The target is an ester cyclase from Actinomycetes.

Target sequence: MSYDIHATAAEGDLVTVHATMHGRQTGPLVFYTESGAVDNAFPPTGASFAMTESHWFRMREGKIFEHWANRDDLGMARQLGWLPPSPRYLLRSMWLKRQAVREVRSGR

Starting binder sequence: PSKETFFETLEAFLTLIMEHVGNEPMREENVALAAGVIRKFLEENPEFREKLERIIEKMKAAETPEEFERIAEEVREVLQ

Co-folded model of the target and the binder:
Amino acid sequence: MSYDIHATAAEGDLVTVHATMHGRQTGPLVFYTESGAVDNAFPPTGASFAMTESHWFRMREGKIFEHWANRDDLGMARQLGWLPPSPRYLLRSMWLKRQAVREVRSGR
Amino acid sequence: PSKETFFETLEAFLTLIMEHVGNEPMREENVALAAGVIRKFLEENPEFREKLERIIEKMKAAETPEEFERIAEEVREVLQ
């Protein structure tokens, strides 16, 4: 994957970056909750995407006090062919998710 | 972007990388963002190209917080 950076800015302790991520889904994508549990799984489609994002950091005492990002996840999902999913894609997703859950549990 | 804005932005991403260094997908994403920030800076500051392109390669190869800490210090020295 690669990024095109459109702008960076700083005001006081706030830093921001606006960019476009370019990528291609050649492998499975598994998403996890903040606690590390499997959230969702997306089998590879081979499709390319361009997704805009903005990253925000509030820096205090040389540390990240806050970090958040805004991403066009829906636009990416449509470009990747996740939406609308075929019935076969849904079954592949459920199976991939099951495999990912097993991998998390076996890591103990 | 000014040198100051560039360094603050890069330092933020290096800090985020170090905080999540064991998460390889997150590290790879943030390294790619940091590399983009460097290349944006180079568009207006080509005199730093050789040194900062080497830093991009070091970021791609680094896997430990200590390596990223040295990279941050090296950037600081380049910009002096």

All structures and changes in binding described here are computed predictions, not laboratory measurements.

## Round 1: position 40

With the substitution of K to I at position 40, predicted binding suffers. In the starting design, K40 lies on the binder's second helix and rests against I5 in a strand of the target. The variant cannot be placed reliably on the target, so its contacts offer no explanation. The starting design remains the template, the best design so far, on which each substitution is made.

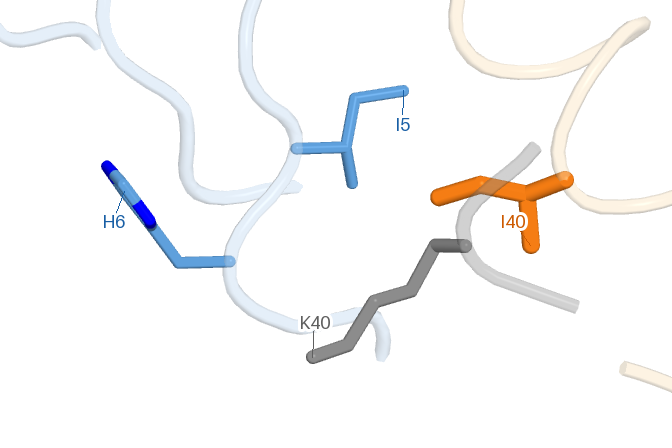
K to I at position 40 beside target I5 and H6, with the old side chain in gray, the new one in orange and target residues in blue. Here and below, any dashes link polar atoms that lie close in one sampled model; a bond that most other predictions lack is treated as absent in the text.

## Round 2: position 16

The variant with L to M at position 16, set against the template, is predicted to be an equivalent binder. L16, on the binder's first helix, packs against target F57, I64 and H67. Methionine keeps I64 and H67 but loses F57, which suggests that a flexible hydrophobic side chain of similar size serves about as well. The template keeps leucine.

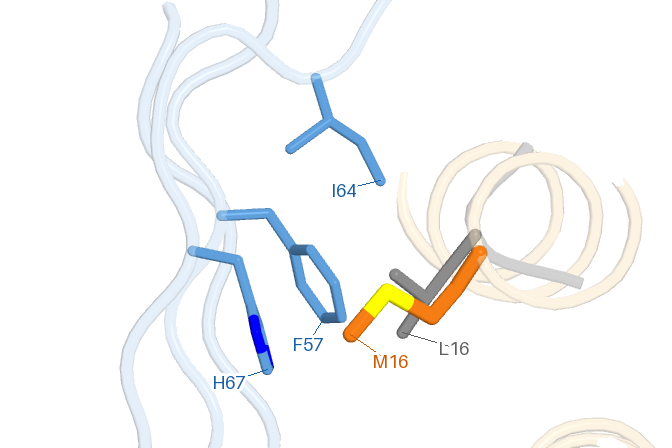
L to M at position 16, with target F57, I64 and H67.

## Round 3: position 29

Swapped into the template, E to N at position 29 does not appreciably alter modelled binding. On the second helix, E29 touches target M1 and Y3, hydrogen-bonds to Y3 and forms a salt bridge with R71, but it also lies near the negatively charged target E53. Asparagine retains the M1 and Y3 interactions while shedding both the attraction and the repulsion, which may roughly cancel. The substitution is not kept.

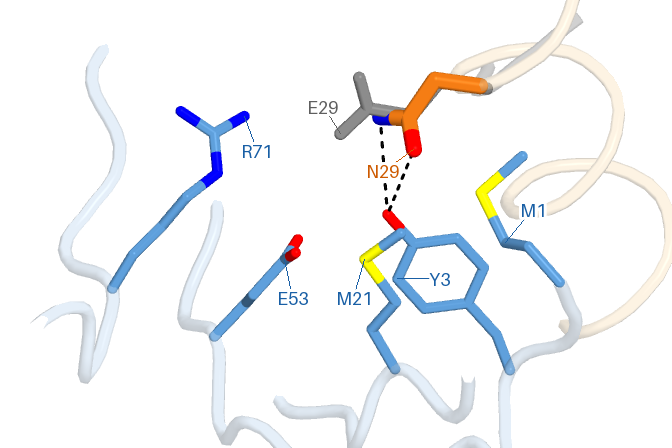
E to N at position 29, with target M1, Y3, M21, E53 and R71.

## Round 4: position 12

Assessed with A to F at position 12, the binder is predicted to underperform the template. The methyl group of A12, on the first helix, sits against target strand residues F57 and M59. No dependable bound arrangement emerges with phenylalanine. Although its ring suits hydrophobic neighbours chemically, it probably needs more room than this site allows. Alanine stays.

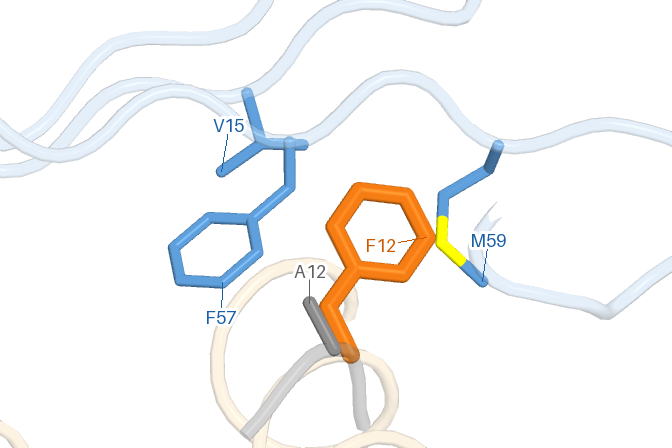
A to F at position 12, with target V15, F57 and M59.

## Round 5: position 15

Carrying T to N at position 15, the binder is expected to attach to the target far more firmly. T15, on the first helix, contacts only target I64. Asparagine keeps that contact, adds target K63 and hydrogen-bonds to the backbone of G62 in a target loop. Elsewhere, binder E8 now meets target V15, and binder E11 meets G62.

The hydrogen bond may contribute, but so may the removal of threonine, whose branch next to the backbone is poorly suited to a helix. The added contacts suggest that the helix as a whole seats better. This variant becomes the template.

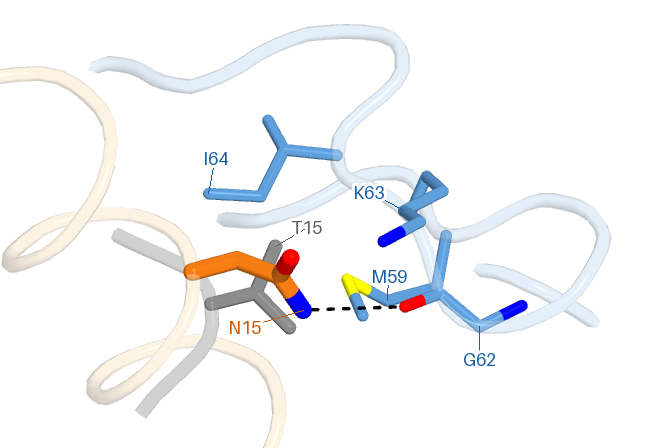
T to N at position 15, with target M59, G62, K63 and I64.

## Round 6: position 13

In this binder, F to L at position 13 boosts predicted binding. F13 extends from the first helix across target strand residues V17, H55 and F57. Leucine touches only F57, and binder E8 also loses its packing against target V15. These losses do not account for the gain, although the smaller hydrophobic side chain may fit between helix and strands with less strain. L13 joins N15 in the template.

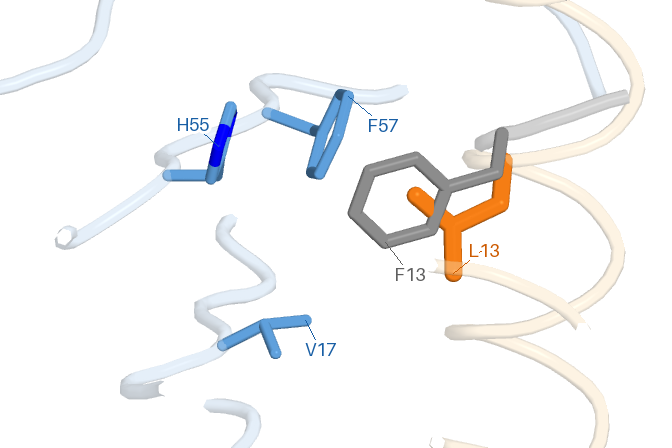
F to L at position 13, with target V17, H55 and F57.

## Round 7: position 36

As for G to E at position 36, computed binding suffers. G36, on the second helix, only grazes target Y3 and I5, whereas glutamate packs against both. Binder A32 gains a contact with target M1, but binder E29 loses its hydrogen bond to Y3. A larger, charged side chain beside these mostly nonpolar residues may shift the helix or be costly to strip of water. Glycine is retained.

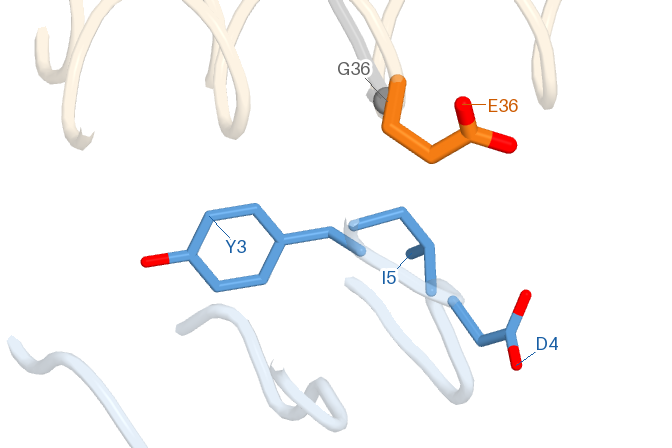
G to E at position 36, with target Y3, D4 and I5.

## Round 8: position 8

Set against the template, the variant with E to A at position 8 is a stronger binder in the prediction. Both residues make only glancing contact from the first helix with target A10 and V15, so the contacts leave the improvement unexplained. Alanine favors helix formation and removes a charge from beside a nonpolar patch, and either effect could help. A8 is carried forward with L13 and N15.

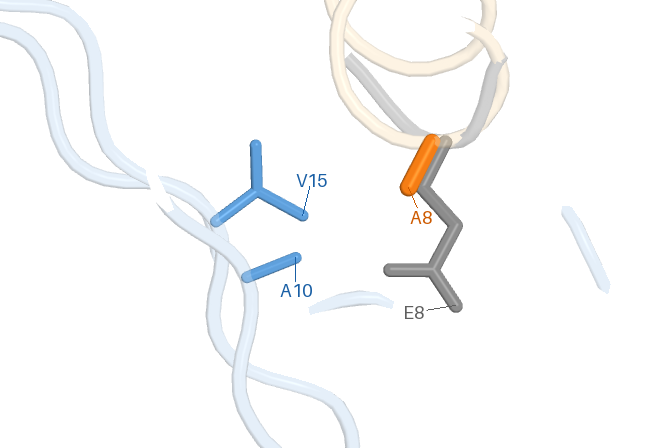
E to A at position 8, with target A10 and V15.

## Round 9: position 12

Introduced into the template, A to K at position 12 severely impairs predicted binding. Alanine fits against target F57 and M59, whereas the lysine variant has no trustworthy position on the target. As with phenylalanine, size is a likely difficulty, here perhaps compounded by a charge among hydrophobic side chains. The template is unchanged.

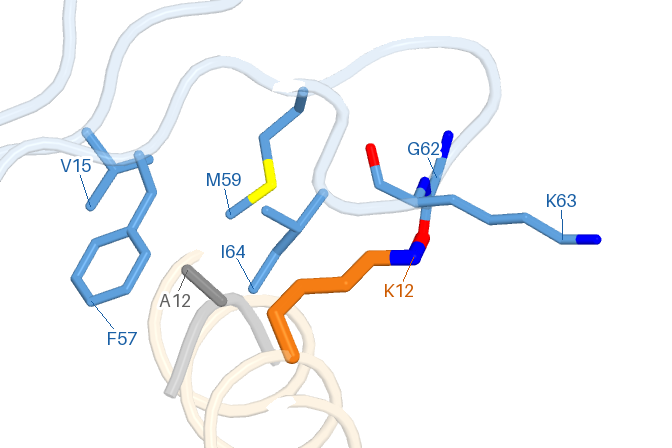
A to K at position 12, with target V15, F57, M59, G62, K63 and I64.

## Round 10: position 29

With E to R at position 29, the modelled binder performs like the template. Arginine preserves the packing that E29 makes in this template with target M1, Y3 and M21. It gives up the hydrogen bond to Y3 and the salt bridge, and its like-charged neighbour is now target R71 instead of E53. Binder T5 also loses contact with target T8. Because the target presents both charges here, it may have little preference for either. Glutamate stays.

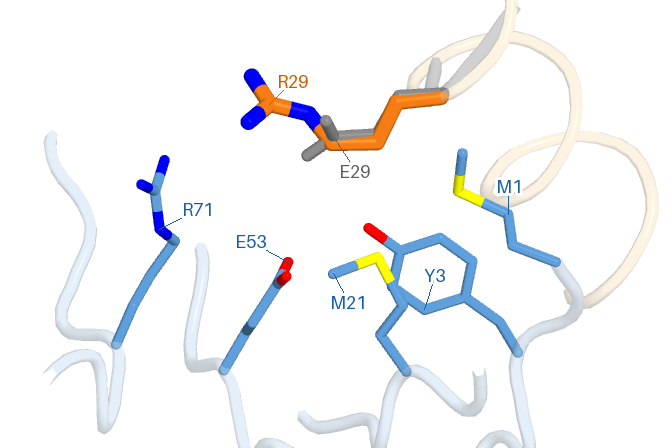
E to R at position 29, with target M1, Y3, M21, E53 and R71.

## Round 11: position 12

Bearing A to E at position 12, the binder is expected to hold the target far less firmly. The defined packing of alanine against target F57 and M59 gives way to a complex too uncertain to interpret. Since both charges are heavily penalized, the likely cause is the burial of a large, charged group in a tight hydrophobic site, whatever its sign. Alanine is again retained.

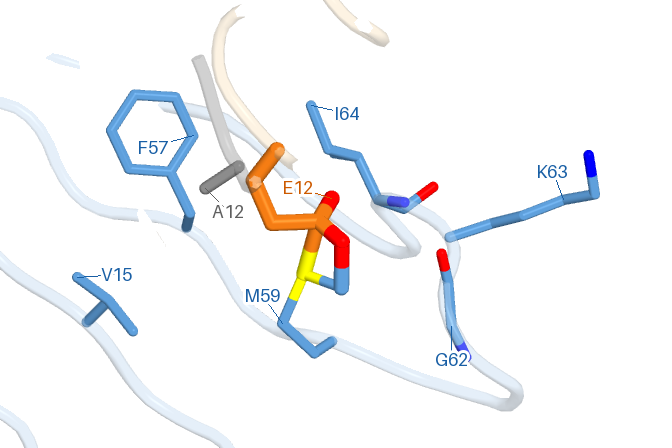
A to E at position 12, with target V15, F57, M59, G62, K63 and I64.

## Round 12: position 11

In this binder, E to F at position 11 leaves computed binding about the same. E11, on the first helix, touches target G62, and phenylalanine reaches target M59 as well. Binder L16 and E19 gain contacts with target I64, while binder N15 loses its hydrogen bond to G62. The gains and the loss may balance, and the substitution is not adopted.

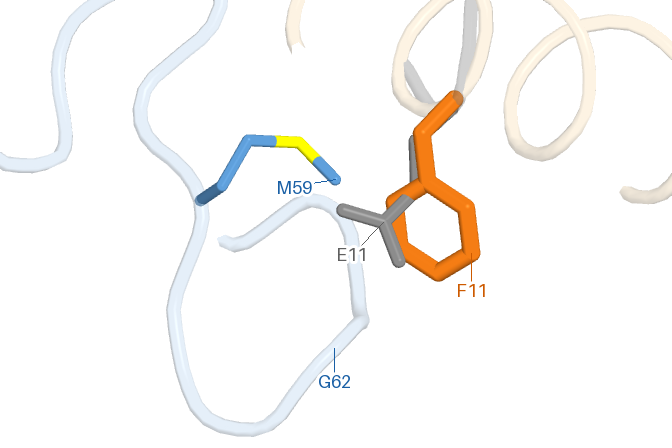
E to F at position 11, with target M59 and G62.

## Round 13: position 40

In the case of K to V at position 40, predicted binding is essentially unaffected. Valine rests against target I5 as lysine does, although binder E29 loses its packing and hydrogen bond with target Y3, along with its unfavorable proximity to target E53. The lysine charge thus appears dispensable. The contacts do not show why valine is tolerated when the slightly larger isoleucine, on an earlier template, is not. The template keeps lysine.

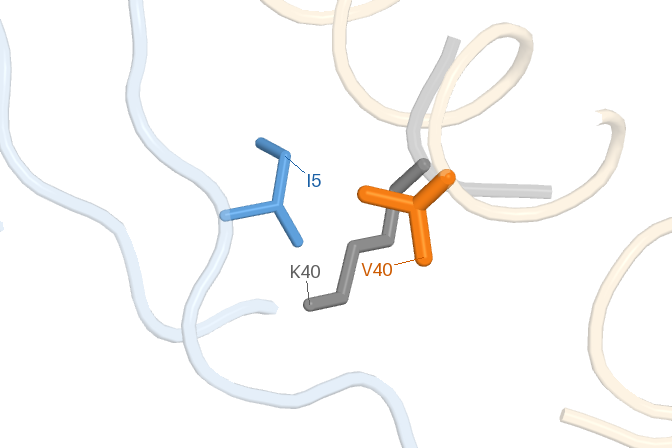
K to V at position 40, with target I5.

## Round 14: position 16

The variant with L to Y at position 16 is predicted to be a weaker binder than the template. Leucine here contacts target F57 and H67. Tyrosine keeps both, adds target I64 and hydrogen-bonds to H67. Binder N15 and E19 pick up target M59 and I64, respectively, while binder E11 loses target G62. The added contacts bring no net benefit, possibly because the rigid ring forces the first helix into a less favorable position. Leucine stays.

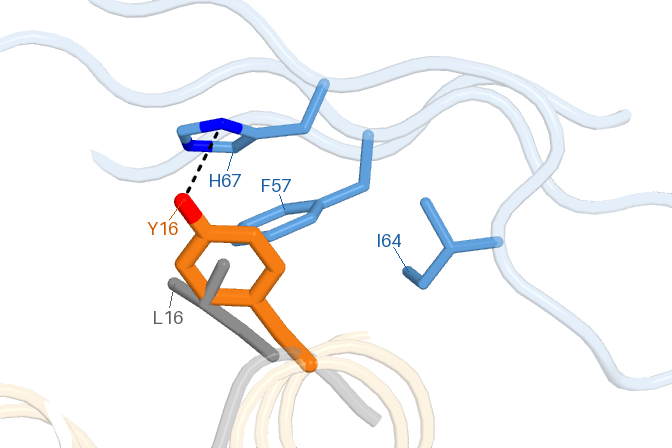
L to Y at position 16, with target F57, I64 and H67.

## Round 15: position 15

Placed in the template, N to L at position 15 makes little difference to modelled binding. N15 touches target I64 and hydrogen-bonds to the G62 backbone. The leucine side chain cannot form that bond and instead lies against target K63 and I64, while binder E11 loses G62. The hydrogen bond therefore seems replaceable by packing from a side chain of similar shape. Asparagine is retained.

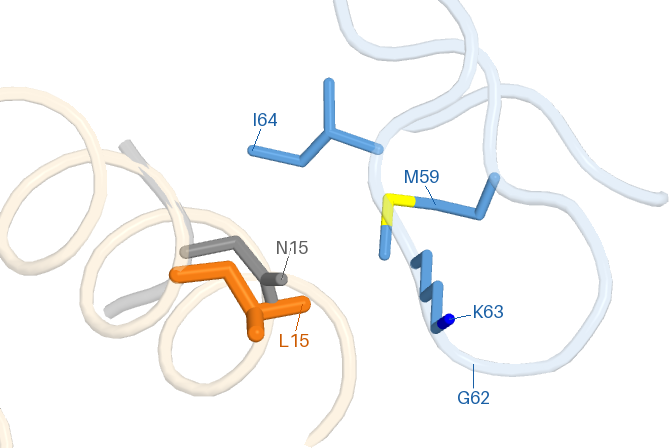
N to L at position 15, with target M59, G62, K63 and I64.

## Round 16: position 9

Assessed with T to K at position 9, the binder falls far short of the template in predicted binding. Binder T9, on the first helix, nestles against target strand residues T8 and V15. With lysine, no reliable binding mode is found. A long, charged side chain plausibly cannot be accommodated where the compact threonine meets valine. The template keeps threonine.

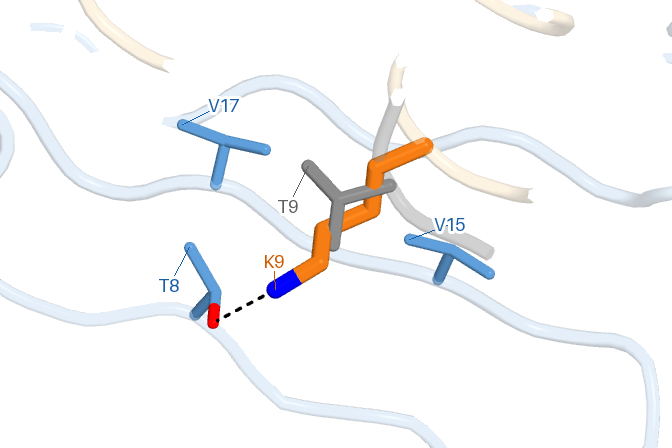
T to K at position 9, with target T8, V15 and V17.

## Round 17: position 19

Carrying E to Y at position 19, the binder is expected to attach with about equal firmness. E19, on the first helix, merely brushes target I64, and tyrosine makes no persistent contact with the target. Binder N15 gains a hydrogen bond to the I64 backbone, while binder T5 loses target T8. Position 19 appears too peripheral for a ring to add much, and the substitution is not kept.

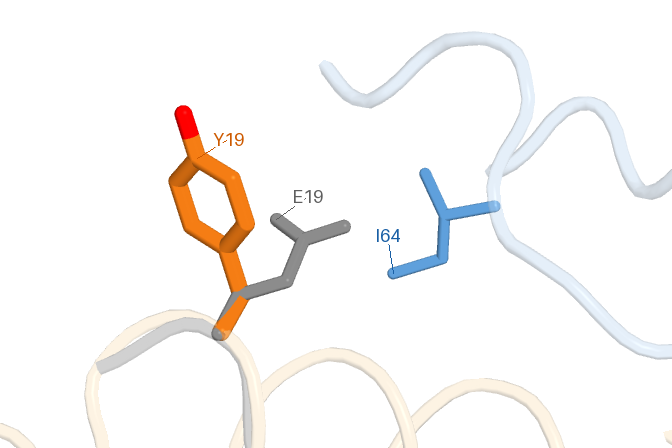
E to Y at position 19, with target I64.

## Round 18: position 11

In this binder, E to H at position 11 does not noticeably alter predicted binding. Histidine touches target G62 just as glutamate does, and no other contact changes. Taken with the phenylalanine result, this suggests that the position beside the target loop needs no particular charge or shape. Glutamate remains.

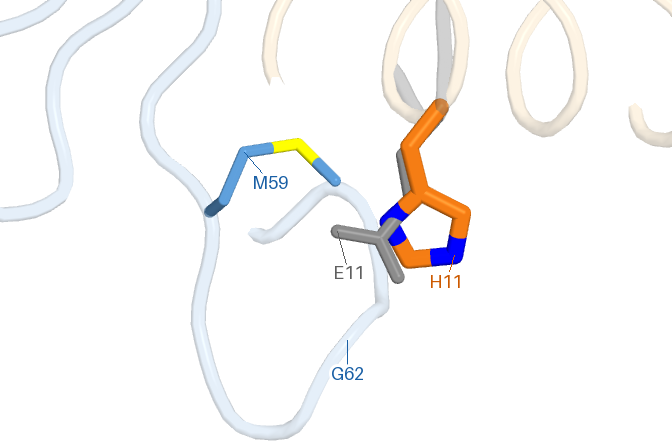
E to H at position 11, with target M59 and G62.

## Round 19: position 15

With N to E at position 15, computed binding is much the same. Glutamate loses the hydrogen bond to target G62 but packs against target K63 and I64, forming a salt bridge with K63. Binder L16 gains I64, and binder E11 loses G62. The salt bridge may compensate for what is lost. Asparagine, leucine and glutamate all reach further than threonine and lack its branch next to the backbone, which may matter more than any single bond. The template keeps asparagine.

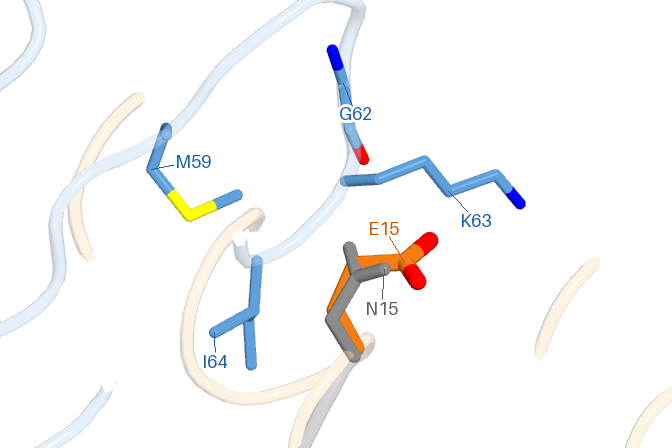
N to E at position 15, with target M59, G62, K63 and I64.

## The resulting design

The best design overall is the template established in round 8, which combines T to N at position 15, F to L at position 13 and E to A at position 8. It is predicted to bind far better than the starting design, and its interface is modelled with confidence.

Final binder sequence: PSKETFFATLEALLNLIMEHVGNEPMREENVALAAGVIRKFLEENPEFREKLERIIEKMKAAETPEEFERIAEEVREVLQ

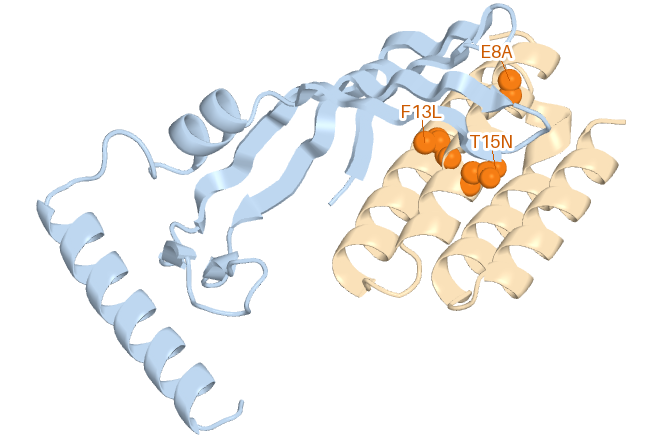
The whole final complex, with the target in pale blue, the binder in pale orange and the side chains that differ from the start as orange spheres.

The predictions favor a binder whose first helix presents compact, uncharged side chains to the target's strands. Binder T9 against target T8 and V15, and binder A12 against target F57 and M59, are the most sensitive positions tested. Medium-sized hydrophobic residues suit the neighbouring sites, with leucine at position 13 against target F57, and leucine or methionine at position 16 against target H67. At position 15, beside target G62 to I64, asparagine is strongly preferred to threonine, and leucine or glutamate does about as well as asparagine. Alanine is preferred to glutamate at position 8.

On the second helix, binder position 29 packs against target M1 and Y3 and accepts glutamate, asparagine or arginine, while position 40 meets target I5 with either lysine or valine. Binder A32, L33 and V37 together cover target Y3, H55 and I5, and on the first helix T5 meets target T8 and A9, although these positions are not varied. Binder positions 11 and 19 tolerate the substitutions tried without gaining from them.

Above all, the predictions disfavor a charge at binder position 12 and lysine at position 9. They also count against phenylalanine at 12, tyrosine at 16, glutamate in place of glycine at 36 and isoleucine at 40. On this target, predicted binding appears to depend more on side chains that fit the available space than on side chains that add contacts.